# Substitutions in a minibinder against Vps25

The target is vacuolar protein-sorting-associated protein 25 (Vps25) from Polyphaga, possibly just one domain of it: MPDNTAMEWPWQYQFPPFFTLQPHTETRTRQLSTWHNLVLDYFRTTRQYKLDLGEAQRLALFNNTEINRKCDREFILIILEELEKTKNSAPLDKTRNRWEIYWHTLQEWADIIYSYIVNRGATGSVLTFYELTHGDDVTEEEFKGMDDNILLKVLRVLEEQRKCTVMLYDDQQGVKFF

The starting design is a 72-residue minibinder: MKERLSEIRRELLKAIRNLNFDEFWEYLSKQYKELFEELREEGMSEEEAKELLDEFVQEVVEEYLDYKEKNQ

On the target, the site includes a hydrophobic patch (W11, F15, P16, P17), a more polar stretch (Q22, P23, H24, E26, T27, R30) and a loop carrying I67, N68 and R69. The binder covers these with its second and third helices. All structures and outcomes here come from computation, with nothing measured at the bench.

## Round 1: E46T

Binder E46, in helix 3, only grazes target I67 and N68. With threonine there, the design ranks far lower than the start, and the model cannot place it reliably. Such light contacts don't explain the drop, though threonine's poorer fit to helices may contribute. E46 stays.

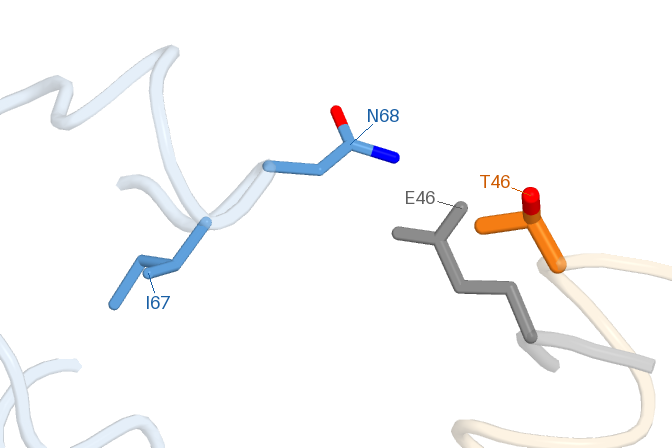
E46T beside target I67 and N68, with the old side chain in gray, the new one in orange and target residues in blue. The close-ups each come from a single predicted structure, whose polar contacts are dashed; only those that persist from model to model count as bonds in the text.

## Round 2: L65F

In helix 3, binder L65 rests against target H24 and E26. The predicted effect of phenylalanine is strongly positive, making this the best design so far. F65 keeps the same partners, while binder E62 loses its contact with target H24. A broad, flat ring probably covers this surface better than leucine does.

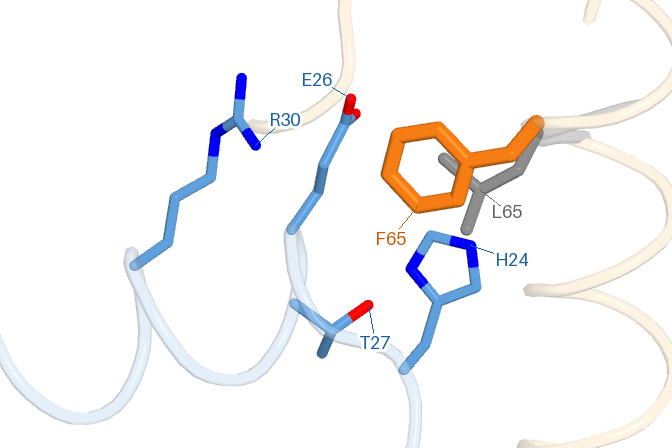
L65F with target H24, E26, T27 and R30.

## Round 3: F21Y

Binder F21, in helix 2, lies against target T27 and R30, and tyrosine adds a hydroxyl to its ring. The variant ranks far worse, so F21 stays. Y21 touches the same residues, leaving the cause unclear; perhaps the hydroxyl is crowded, or buried without a partner.

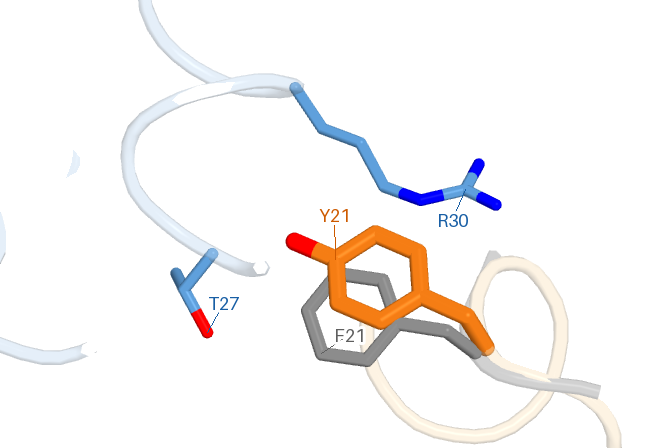
F21Y next to target T27 and R30.

## Round 4: V61I

This substitution adds a carbon to binder V61, which meets target H24 from helix 3. By the model, the result is much less likely to bind, and it is dropped. I61 still meets H24, and binder L28 gains contact with target F15. One possibility is that the extra bulk shifts how the helices sit on the target.

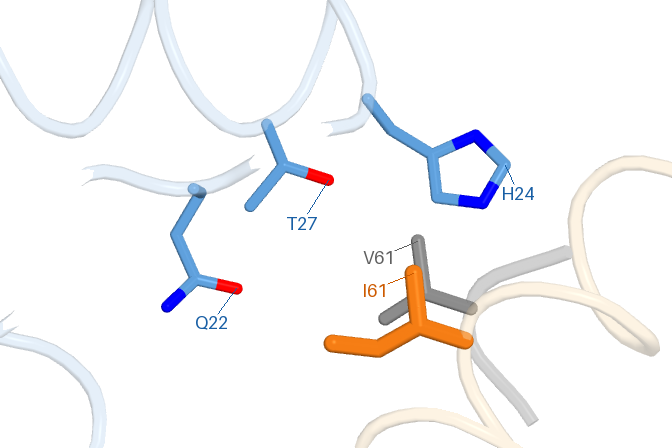
V61I with target Q22, H24 and T27.

## Round 5: D22E

In the best design so far, D22 of helix 2 only brushes target W11 and R30. Lengthening it to glutamate leaves the ranking essentially unchanged, and D22 is retained. E22 has just a faint contact with W11, suggesting that neither acid contributes much here.

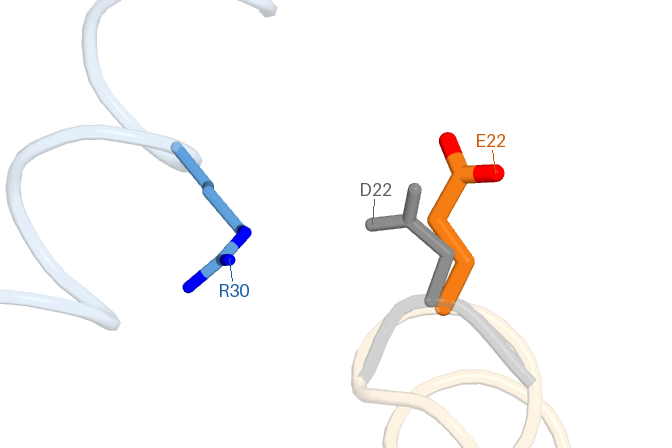
D22E near target R30.

## Round 6: V61H

Histidine now replaces binder V61, the helix 3 neighbor of target H24. The predicted effect is strongly negative, and valine remains. H61 instead touches target T27 and hydrogen-bonds to it, while binder E46, V57 and Q58 lose their packing with target N68, P17 and P23, respectively. As with isoleucine, a larger side chain seems to disturb the fit, at a cost the new hydrogen bond doesn't repay.

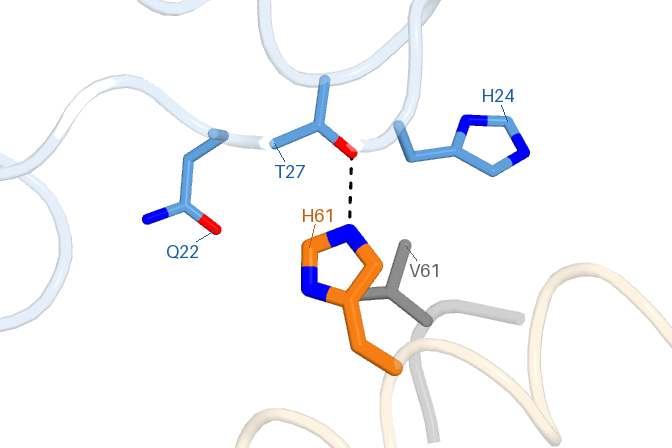
V61H among target Q22, H24 and T27.

## Round 7: S29H

Binder S29, in helix 2, tucks against target W11 and F15. With histidine in its place the design ranks lower, so serine is kept. H29 retains both contacts and also reaches target Q14, hydrogen-bonding to its backbone. The added contacts don't account for the decline, but fitting a bulkier group beside two aromatic rings may carry a cost.

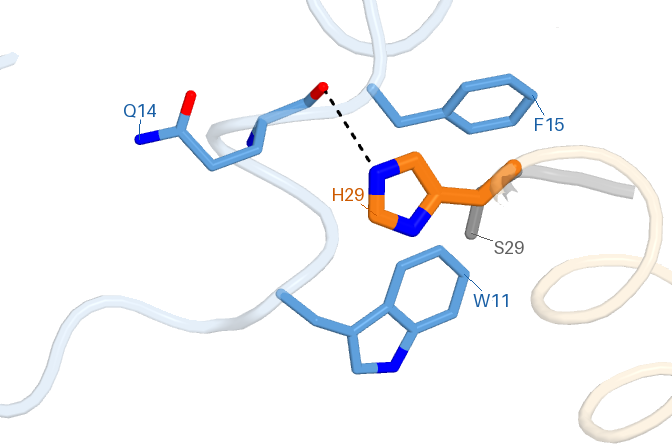
S29H with target W11, Q14 and F15.

## Round 8: Y32L

From helix 2, binder Y32 covers target F15, P16 and P17 and hydrogen-bonds to R69. The leucine variant ranks far worse and is discarded. No dependable arrangement of the complex emerges. Aromatic rings pair well with prolines and phenylalanine, so leucine probably sacrifices that fit along with the hydrogen bond.

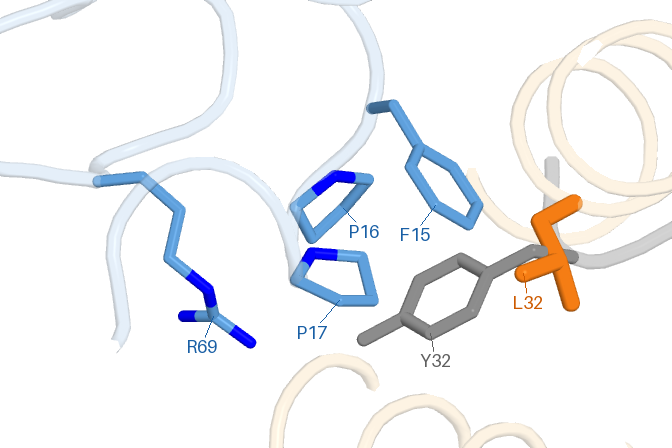
Y32L with target F15, P16, P17 and R69.

## Round 9: S29L

Here leucine replaces binder S29, offering target W11 and F15 a hydrophobic neighbor on helix 2. The model finds this design much less likely to bind and cannot settle on where it sits. Together with histidine, this suggests that space is tight, and a branched side chain may be harder to accommodate than a flat one. S29 stays.

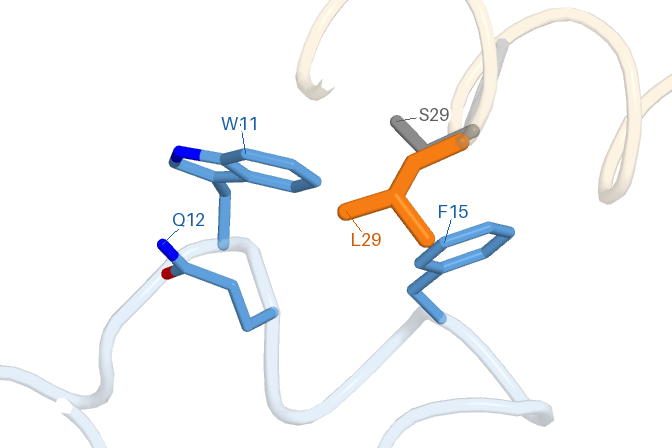
S29L laid onto the earlier design's pose, with target W11, Q12 and F15.

## Round 10: F65M

Binder F65, lying against target H24 and E26 from helix 3, becomes methionine. This has a large negative predicted effect, so F65 is kept. M65 reaches the same residues, as leucine did. Since both nonaromatic side chains rank well below phenylalanine, the ring's shape and rigidity are probably what count.

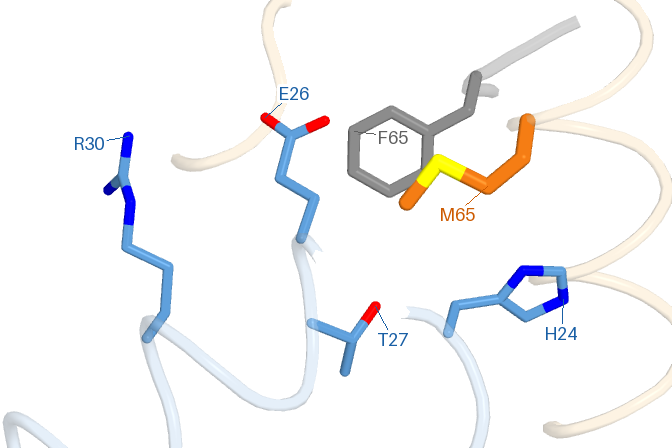
F65M with target H24, E26, T27 and R30.

## Round 11: E26R

The binder's own E26, in helix 2, leans on target W11. With arginine there, the design ranks higher and becomes the best design so far. R26 has the same partner, so the contacts alone give no reason. A plausible one is that tryptophan's electron-rich ring prefers a positive guanidinium group to a carboxylate.

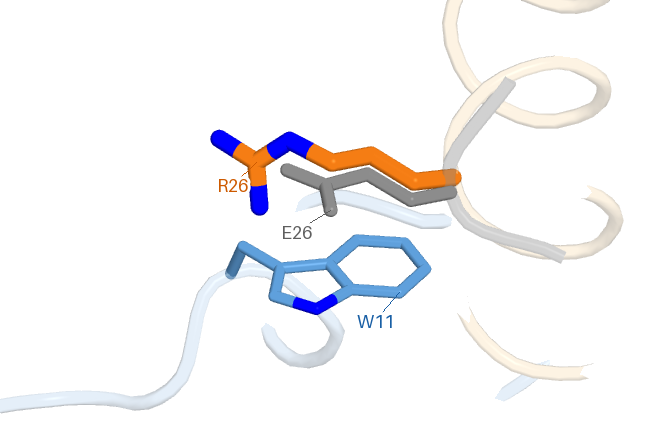
Binder E26R beside target W11.

## Round 12: L28F

Binder L28, in helix 2, makes marginal contact with target F15. Swapping in phenylalanine gives a design that ranks worse, and leucine stays. F28 finds no consistent partner on the target, so its bulk may simply disturb the binder's own packing.

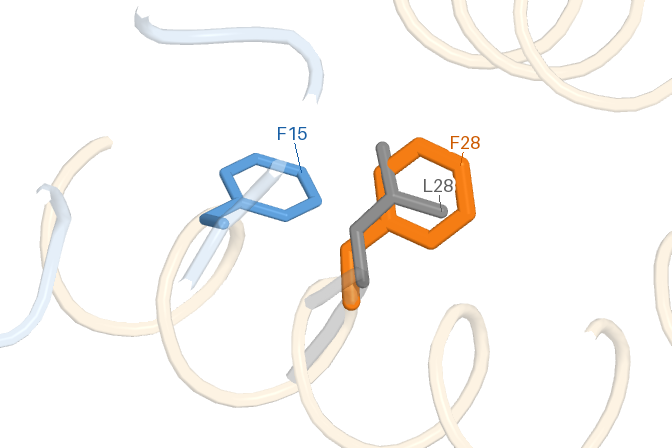
L28F near target F15.

## Round 13: K50Q

Binder K50, in helix 3, hydrogen-bonds to the backbone of target I67 and N68 and lies against target R69, which is also positively charged. Glutamine has a positive predicted effect and is carried forward. Q50 keeps the I67 bond and the R69 contact, gives up the N68 bond and gains a hydrogen bond to R69. Replacing charge repulsion with a neutral polar partner is the likely benefit.

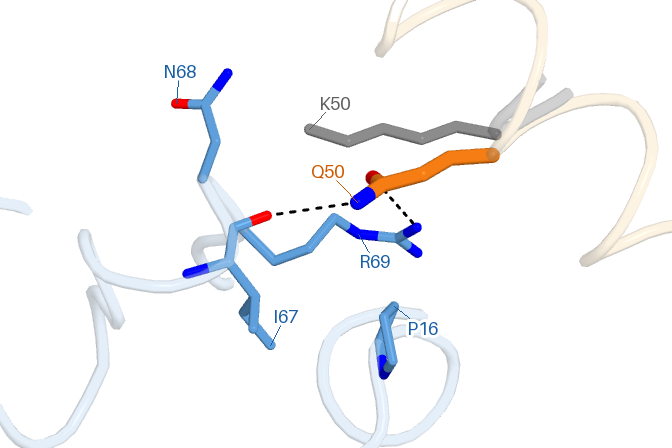
K50Q with target P16, I67, N68 and R69.

## Round 14: D54N

Binder D54 forms a salt bridge from helix 3 to target R69, and asparagine is its uncharged counterpart. The substitution makes binding less likely, by the model, and is not kept. N54 merely skims target P17, and binder Q50 loses its hydrogen bond to R69. The negative charge may therefore both attract R69 and hold it within reach of Q50.

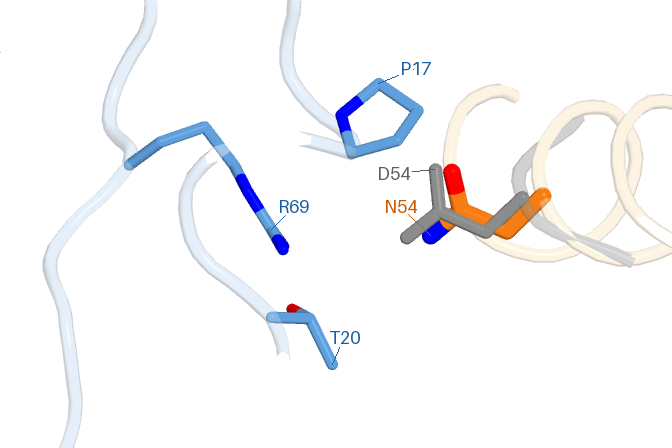
D54N with target P17, T20 and R69.

## Round 15: F21D

Aspartate replaces binder F21, the helix 2 ring against target T27 and R30. This variant ranks far lower than the best design so far and is set aside. D21 touches R30 and forms a salt bridge with it, but the T27 contact disappears, as do binder E46's hydrogen bond and packing with target N68. Taken with tyrosine, this points to a preference for a nonpolar ring, even beside an arginine.

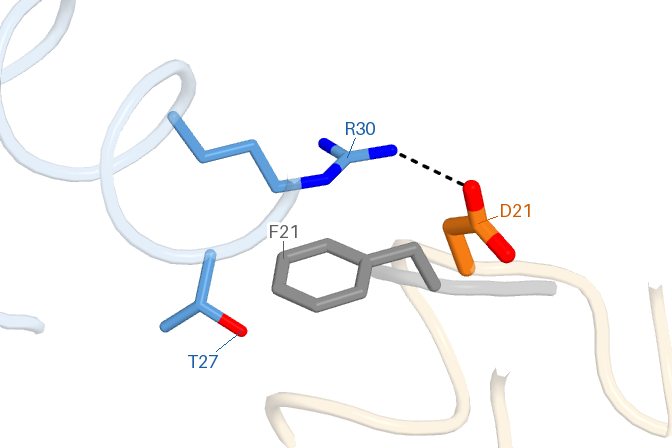
F21D next to target T27 and R30.

## The final design: E26R, K50Q and L65F

The best design overall carries these three substitutions: MKERLSEIRRELLKAIRNLNFDEFWRYLSKQYKELFEELREEGMSEEEAQELLDEFVQEVVEEYFDYKEKNQ

It ranks far higher than the start, and its interface is predicted with confidence.

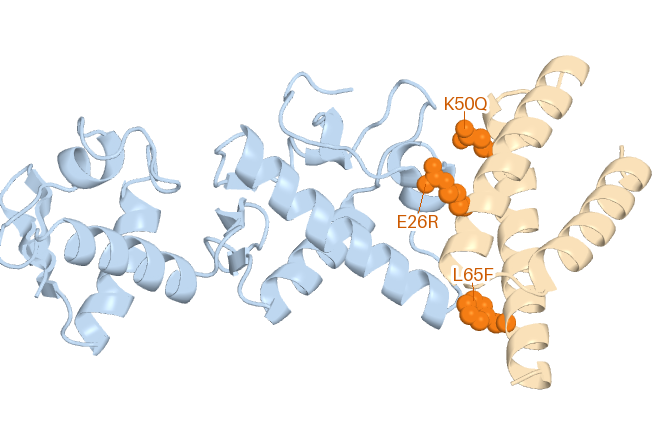
The whole final complex, with the target in pale blue, the binder in pale orange and the side chains changed by E26R, K50Q and L65F as orange spheres.

## What this target wants from a binder

The predictions favor aromatic side chains across the site: binder F21 against target T27 and R30, Y32 over target F15, P16 and P17, and F65 against target H24 and E26. Binder W25 spans target W11, F15 and T27, though no substitution tests its importance.

Around target R69, they favor a neutral hydrogen-bonding residue at binder position 50 and an acid at 54. Arginine is preferred to glutamate at binder position 26, beside target W11, and glutamate to threonine at 46, which hydrogen-bonds to target N68 in the final design. Binder position 22 accepts either acid.

By the model, the things to avoid on the binder are enlarging L28, S29 or V61, making F21 more polar, removing the rings at 32 and 65, and placing a positive charge beside target R69. An extra hydrogen bond or salt bridge is no guarantee of a better ranking when it comes with a change in side-chain size or shape.